Q: What is the target?

A: It is the PH domain of 3-phosphoinositide-dependent protein kinase 1 from Arabidopsis thaliana.

Q: Its sequence is: FDSRWQQFLEPGESVLMISAVKKLQKITSKKVQLILTNKPKLIYVDPSKLVVKGNIIWSDNSNDLNVVVTSPSHFKICTPKKVLSFEDAKQRASVWKKAIETLQNR

The starting antibody Fv is: VH: EVQLVQSGAEVKKPGSSVKVSCKASGGDFFFYGFSWVRQAPGQGLEWMGGIFPIGLGTNYAQKFQGRVTITADESTSTAYMELSSLRSEDTAVYYCAREDVFTHLADSWGQGTLVTVSS VL: NFMLTQPHSVSESPGKTVTISCTRSSGSITKSYVYWYQQRPGSAPTTVIYRNNKRPSGVPDRFSGSIDSSSNSASLTISGLKTEDEADYYCQSFDRSSNEWVFGGGTKLTVL

Predicted starting complex, target first:
Amino acid sequence: FDSRWQQFLEPGESVLMISAVKKLQKITSKKVQLILTNKPKLIYVDPSKLVVKGNIIWSDNSNDLNVVVTSPSHFKICTPKKVLSFEDAKQRASVWKKAIETLQNR
Amino acid sequence: EVQLVQSGAEVKKPGSSVKVSCKASGGDFFFYGFSWVRQAPGQGLEWMGGIFPIGLGTNYAQKFQGRVTITADESTSTAYMELSSLRSEDTAVYYCAREDVFTHLADSWGQGTLVTVSS
Amino acid sequence: NFMLTQPHSVSESPGKTVTISCTRSSGSITKSYVYWYQQRPGSAPTTVIYRNNKRPSGVPDRFSGSIDSSSNSASLTISGLKTEDEADYYCQSFDRSSNEWVFGGGTKLTVL
Repeated sequence: FDSRWQQFLEPGESVLMISAVKKLQKITSKKVQLILTNKPKLIYVDPSKLVVKGNIIWSDNSNDLNVVVTSPSHFKICTPKKVLSFEDAKQRASVWKKAIETLQNR
Repeated sequence: EVQLVQSGAEVKKPGSSVKVSCKASGGDFFFYGFSWVRQAPGQGLEWMGGIFPIGLGTNYAQKFQGRVTITADESTSTAYMELSSLRSEDTAVYYCAREDVFTHLADSWGQGTLVTVSS
Repeated sequence: NFMLTQPHSVSESPGKTVTISCTRSSGSITKSYVYWYQQRPGSAPTTVIYRNNKRPSGVPDRFSGSIDSSSNSASLTISGLKTEDEADYYCQSFDRSSNEWVFGGGTKLTVL
């Protein structure tokens, strides 16, 4: 991946999965970089401004993040407070689900 | 007890490509990282890049960016490294290593694959 | 981008202690973890130290790693030197500016 994403990582933190995705809203969508790391950390970043737009916080409870695949390209990340909807045009929704759920079970 | 078994030695002409495989046997593949490291004859170790199968995240050394492609196939527990536009300087032994996702501890290495580039 | 500089060779007698240095050329050595690898002739490398000073399972406690921020270096120390320790040793660290792992040039340890 591109070295400009390193600014969002701590020493020793590695990127496990990264994709340019659409964050879906009711009327519009926004292009973000969705980044999963081994801390673990899940963030989405504005790729042009290079700022973190959201941090999807893990707790020590393995049920805090539920990932729902709705099609090969579409998935939702559900927290107790909110539901975030994403489209990965490379049809990797199931890969996102497996990666996120594997990490929170560890 | 994981064993990393790499594909056999290859002789290549300049300008061609090589793809080396690294199969993980008797151990976990998905929850580890995999790095590729090469060593030219009589020279030191050189990191080329790596992959995390869990999310297919890749990272490449700048020297090889544009020429190297690293992939992983969970169904066969096999990582691959493909190096294109080969030149004589690419003659080396190519190693794969399995690495702990969290610590980067390399706990297993493949036997190495000699790639010879000659006209 | 930084380089990791190691002495080309070191030698010492069995039973003695040897220290192999690994000096970072720019930026602080403390910004990334340091790893050490042993490579015997004709063999693949193996890890002897990870994350500055930790030993993988099966590595004897006579291998130790340390960091000296004042000299901007890492060190691998091998005490109670044995003839089987004769090998090439490499340090490695992560370059955050170029987003890549960097190896030192390697040190040939001869046990007399």

Where do they meet?

A: The site includes a strand around L16, a helix carrying K98, A99, T102 and L103, loop residues N38 and R106, and the N-terminal stretch from F1. Target residues have no prefix, H: and L: mark the antibody's heavy and light chains, and numbering is sequential along each chain. All structures and outcomes here are computed predictions about the interface, not measurements.

Q: If the H:I54->L variant were made, would it lose grip on the target?

A: Yes, its predicted grip would loosen greatly. This CDR-H2 isoleucine nestles among L16, A99, T102 and L103, and leucine yields no reliable binding pose. The two are equal in size, so branching probably matters.

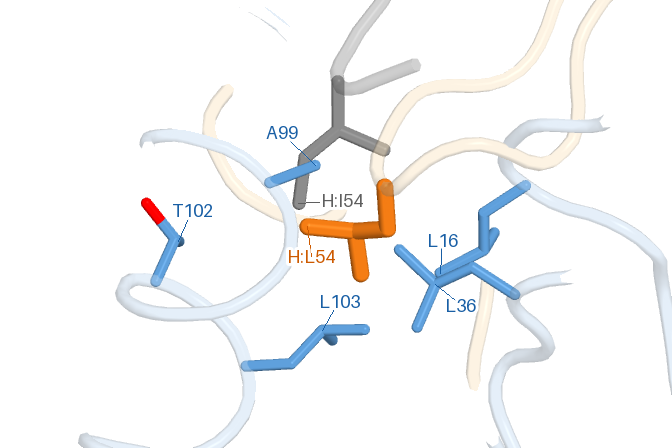
H:I54->L overlaid on the earlier pose, with the old side chain gray, the new one orange, and target residues including L16, A99 and L103 blue. In every panel, a dashed line is a polar contact in that particular model; the description keeps to bonds found in a majority of the models.

Q: What happens to binding with H:T58->P + H:E99->M?

A: Predicted binding deteriorates sharply, and the pose becomes uncertain. H:T58 hydrogen-bonds to F1, backbone to backbone, while H:E99 has no consistent target contact. Proline may disturb that backbone pairing, but either substitution could be responsible.

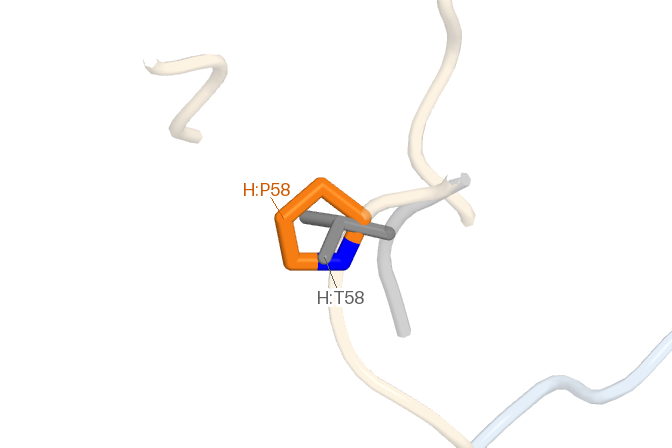
H:T58->P overlaid on the earlier pose.

Q: How would you sort H:F30->L: stronger binder, weaker binder, or no change?

A: Stronger binder, by prediction, and it becomes the running best. In CDR-H1, phenylalanine rests against K98, whereas leucine also reaches T102, suggesting that the smaller, nonplanar side chain fits the helix better. Elsewhere, L:Y33 meets G12, while L:R96 loses its packing against P11 and L:N99 its packing against Q6.

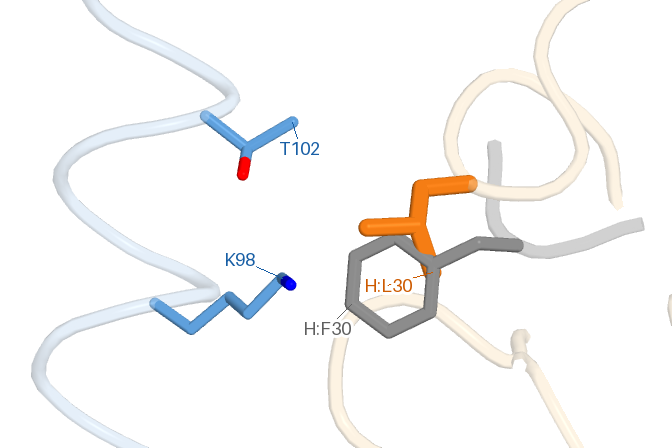
H:F30->L with K98 and T102.

Q: Judge H:I54->W: does binding drop?

A: Yes, predicted binding drops steeply. No dependable pose emerges, plausibly because tryptophan is too bulky for isoleucine's place between L16 and the helix.

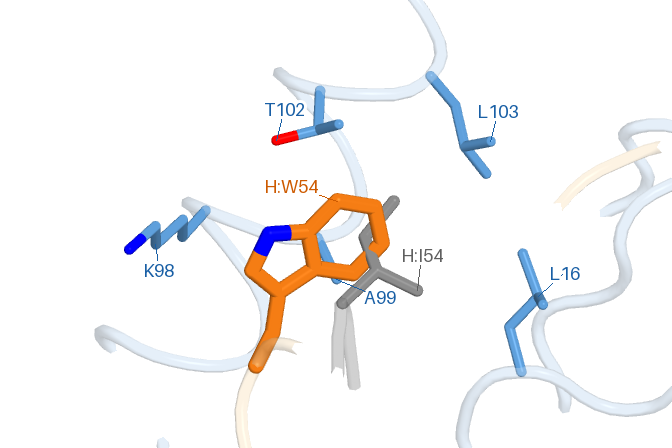
H:I54->W with L16, A99, T102 and L103.

Q: Is binding impaired by H:I54->T + L:F94->D?

A: Yes, severely impaired in the prediction, with no trustworthy pose. Threonine brings a hydroxyl into largely nonpolar surroundings, and aspartate puts a charge where L:F94 lies against Q6. Either could cost hydrophobic packing.

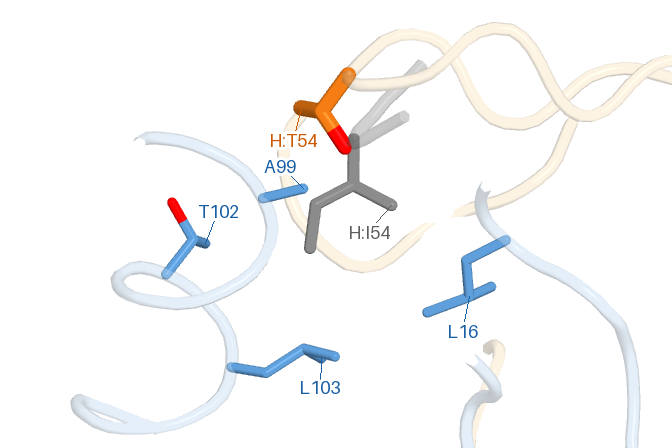
H:I54->T overlaid on the earlier pose, with L16, A99, T102 and L103.

Q: Briefly, how does H:N59->T + L:N99->Q change binding?

A: It erodes predicted binding. H:N59 grazes F1, and threonine makes no lasting contact. L:N99 sits against S3 and hydrogen-bonds to Q6, whereas the longer glutamine rests on F1 instead. The lost bond may matter, though this round cannot separate the substitutions.

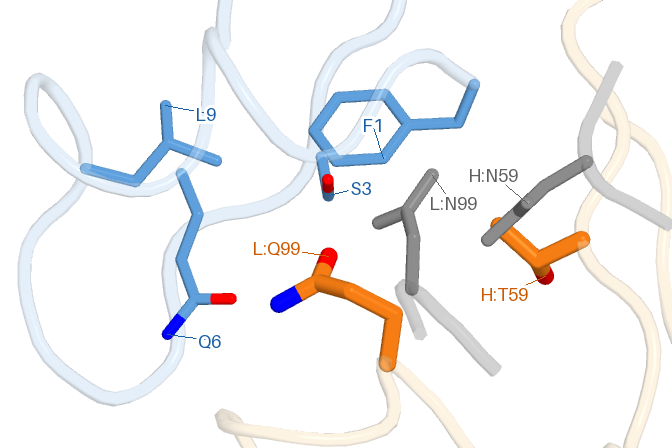
H:N59->T + L:N99->Q with F1, S3, Q6 and L9.

Q: Would an H:I54->F + H:V101->L variant lose grip?

A: Yes, its modelled grip would loosen greatly, leaving no settled pose. H:V101 in CDR-H3 touches L16, as H:I54 does, and has a backbone hydrogen bond to N38. Enlarging both side chains may crowd L16.

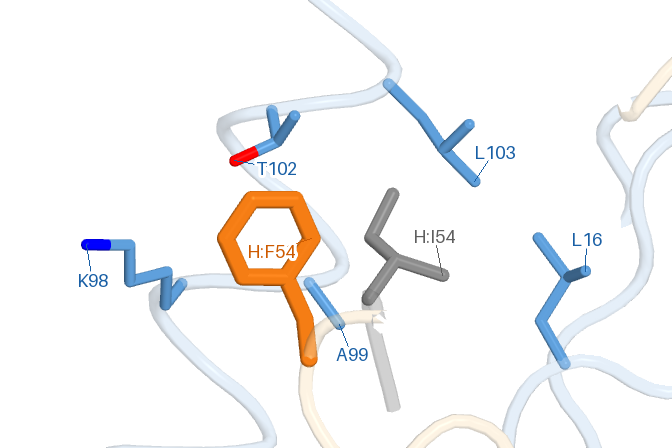
H:I54->F overlaid on the earlier pose, with L16, A99, T102 and L103.

Q: What happens when the binder carries H:G55->N?

A: Binding is expected to deteriorate badly. The glycine skims L16, M17, V95 and A99, and with asparagine the antibody cannot be placed reliably. There may be no room for a side chain, or the loop may need glycine's backbone freedom.

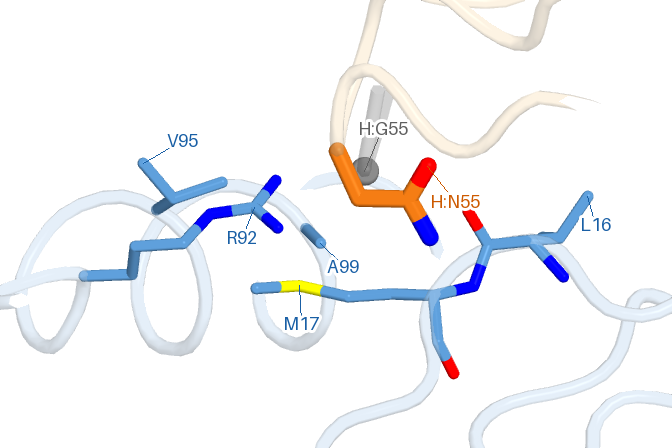
H:G55->N overlaid on the earlier pose, with L16, M17, V95 and A99.

Q: Which bin takes H:L30->H + H:F102->S: stronger, weaker, or no change?

A: Much weaker, as computed, and without a credible pose. H:L30 covers K98 and T102, while H:F102 lies against N38, L103 and R106. Both replacements are more polar and serine is far smaller, so lost packing at either position is plausible.

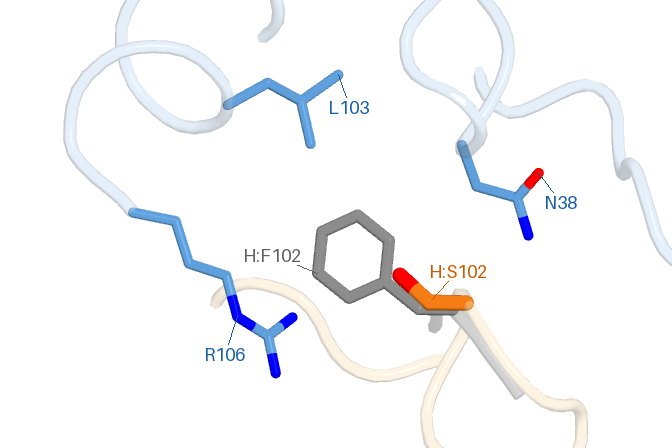
H:F102->S overlaid on the earlier pose, with N38, L103 and R106.

Q: Judge H:G57->L + L:N99->S: does binding drop?

A: No, predicted binding climbs substantially, and both join H:L30 in the running best. H:57 trades a backbone hydrogen bond with L16 for leucine packing against V15. Serine at L:99 gives up the S3 contact and Q6 hydrogen bond, only brushing F1 and Q6. Covering nonpolar V15 could explain the gain, but neither substitution appears alone.

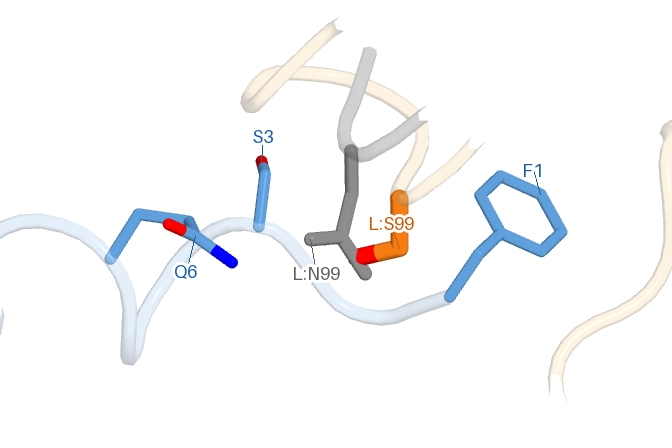
L:N99->S with F1, S3 and Q6.

Q: Is binding impaired by H:I54->Y + L:S99->F?

A: Yes, predicted binding is heavily impaired, and the pose is unresolved. Rings replace both the isoleucine beside L16 and the small serine near F1 and Q6. A poor fit at H:54 would match earlier rounds, though the phenylalanine may contribute.

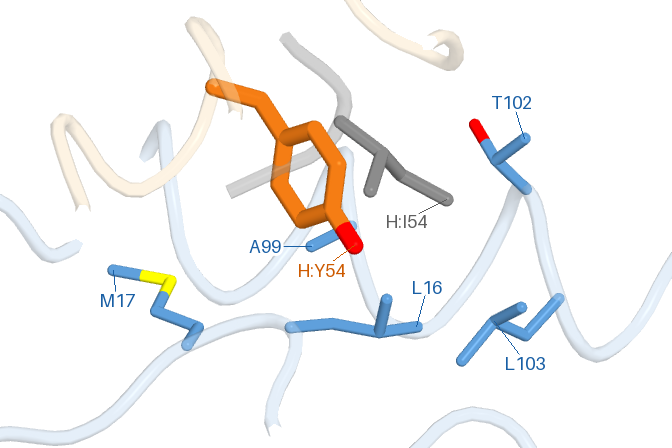
H:I54->Y with L16, M17, A99, T102 and L103.

Q: What does L:K31->S do to binding?

A: It leaves predicted binding about as is, and is not kept. Lysine and serine both merely graze P11, suggesting a peripheral position. Elsewhere, H:N59 gains packing against F1.

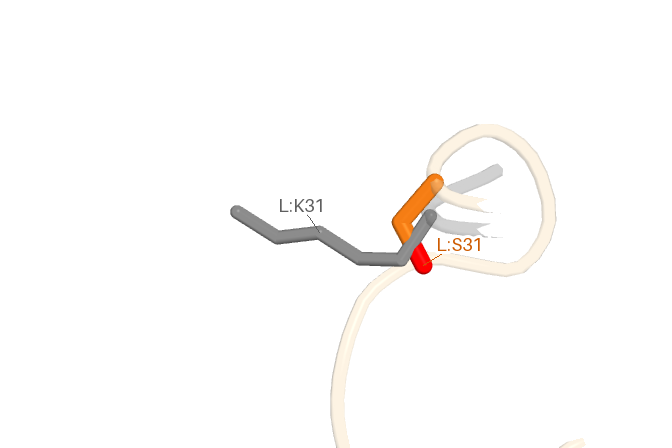
Close-up of L:K31->S.

Q: Would an L:S97->Y variant lose grip?

A: No, its expected grip stays about the same, so the running best stands. Serine lightly touches F1 and S3, and tyrosine only skims S3, so the ring apparently finds little to hold.

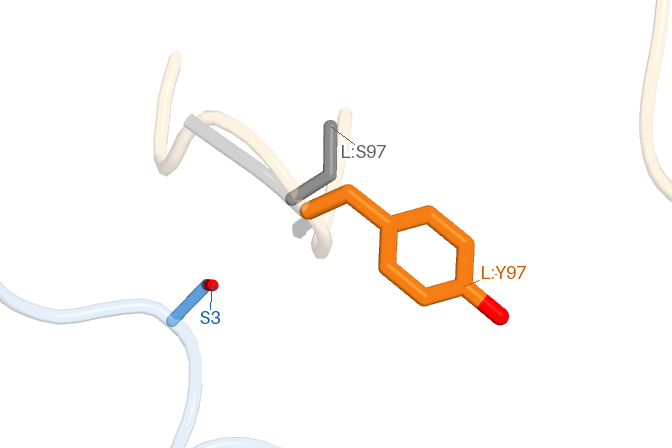
L:S97->Y with S3.

Q: What happens to binding with L:S98->I?

A: Predicted binding stays roughly level, and serine remains. Either side chain leans on F1, and a new contact between L:Y33 and P11 brings no clear benefit.

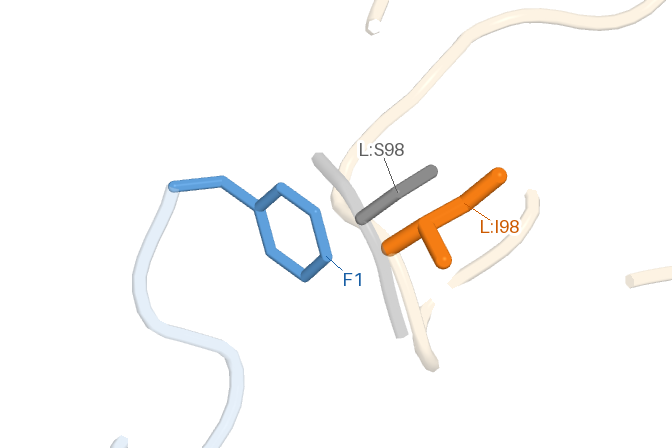
L:S98->I with F1.

Q: Sort H:F31->H + L:S98->M: stronger, weaker, or no change?

A: Essentially no change is predicted, and neither carries forward. Phenylalanine contacts T102 and R106; histidine loses R106 but keeps T102 and hydrogen-bonds to its backbone. Methionine gives up serine's F1 contact and brushes S3. Meanwhile H:L57 gains F1, M17 and I18, and H:L30 loses T102. These shifts may cancel.

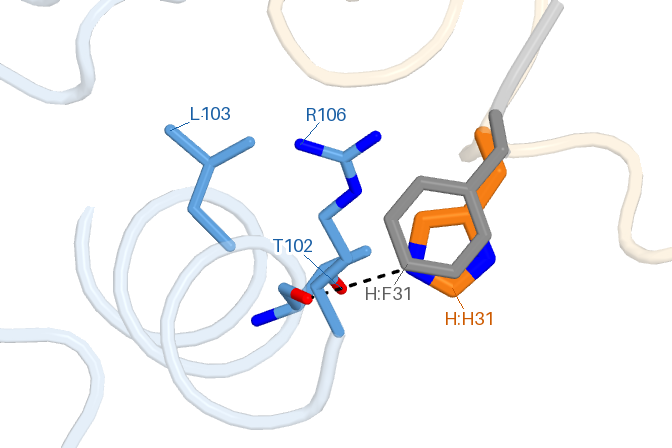
H:F31->H with T102, L103 and R106.

Q: Judge H:I54->Y + H:L56->W: does binding drop?

A: Yes, computed binding drops sharply. Tyrosine keeps A99 and T102 and hydrogen-bonds to the A99 backbone, but loses L16 and L103. H:L56 grazes L16, whereas tryptophan lies against R92. Elsewhere, contacts form with F1, Q6 and N38, but H:L30 loses T102, H:F31 loses R106, and the salt bridge from H:E74 to K98 breaks. Together, the rings seem to unseat the antibody from the helix.

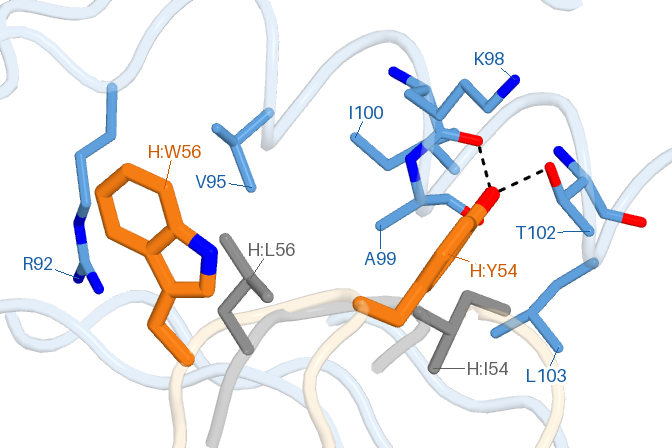
H:I54->Y + H:L56->W with R92, K98, A99, T102 and L103.

Q: Is binding impaired by H:V101->Y + L:S97->H?

A: Yes, greatly impaired in the model. Tyrosine keeps valine's L16 and N38 contacts and adds L103, while histidine replaces serine's light touches with a backbone hydrogen bond to S3. H:F102 gains a backbone bond to N38 but loses L103 and R106. Tyrosine may be displacing its neighbour, though the pairing leaves the cause open.

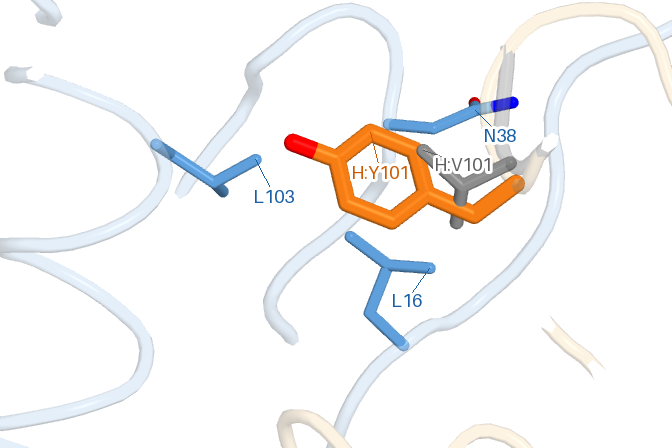
H:V101->Y with L16, N38 and L103.

Q: Which design ranks highest overall?

A: The one carrying H:F30->L + H:G57->L + L:N99->S, which is predicted to bind far better than the start, with a confidently modelled interface. Its sequence is: VH: EVQLVQSGAEVKKPGSSVKVSCKASGGDFLFYGFSWVRQAPGQGLEWMGGIFPIGLLTNYAQKFQGRVTITADESTSTAYMELSSLRSEDTAVYYCAREDVFTHLADSWGQGTLVTVSS VL: NFMLTQPHSVSESPGKTVTISCTRSSGSITKSYVYWYQQRPGSAPTTVIYRNNKRPSGVPDRFSGSIDSSSNSASLTISGLKTEDEADYYCQSFDRSSSEWVFGGGTKLTVL

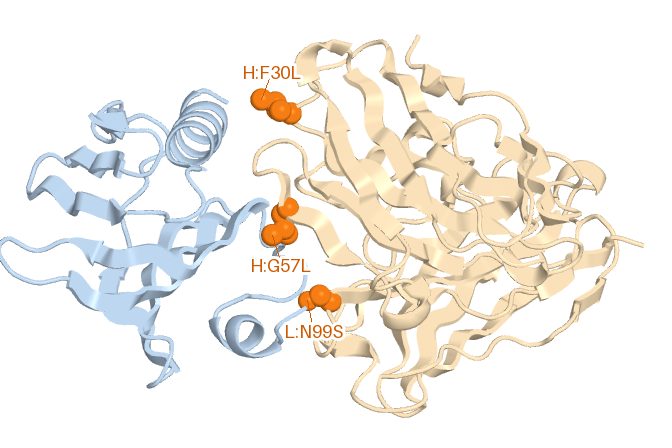
The final complex, with the target pale blue, the binder pale orange, and side chains that differ from the start as orange spheres.

Q: What does this target want from a binder?

A: The predictions favor closely fitted hydrophobic side chains around L16 and the adjacent helix: isoleucine at H:54, with glycine beside it at H:55, and leucine at H:30 against K98 and T102. On evidence from paired substitutions only, they also favor leucine at H:57 against V15, valine at H:101, phenylalanine at H:102 and a small serine at L:99.

H:F52 against S14 and L16, the H:E74 salt bridge, and hydrogen bonds from L:R96 to the backbone of Q6, L9 and E10 support the modelled interface, though no round varies them. L:31, L:97, L:98 and H:31 appear more tolerant.

The predictions argue against reshaping H:54, adding a side chain at H:55, or trading central packing for extra hydrogen bonds.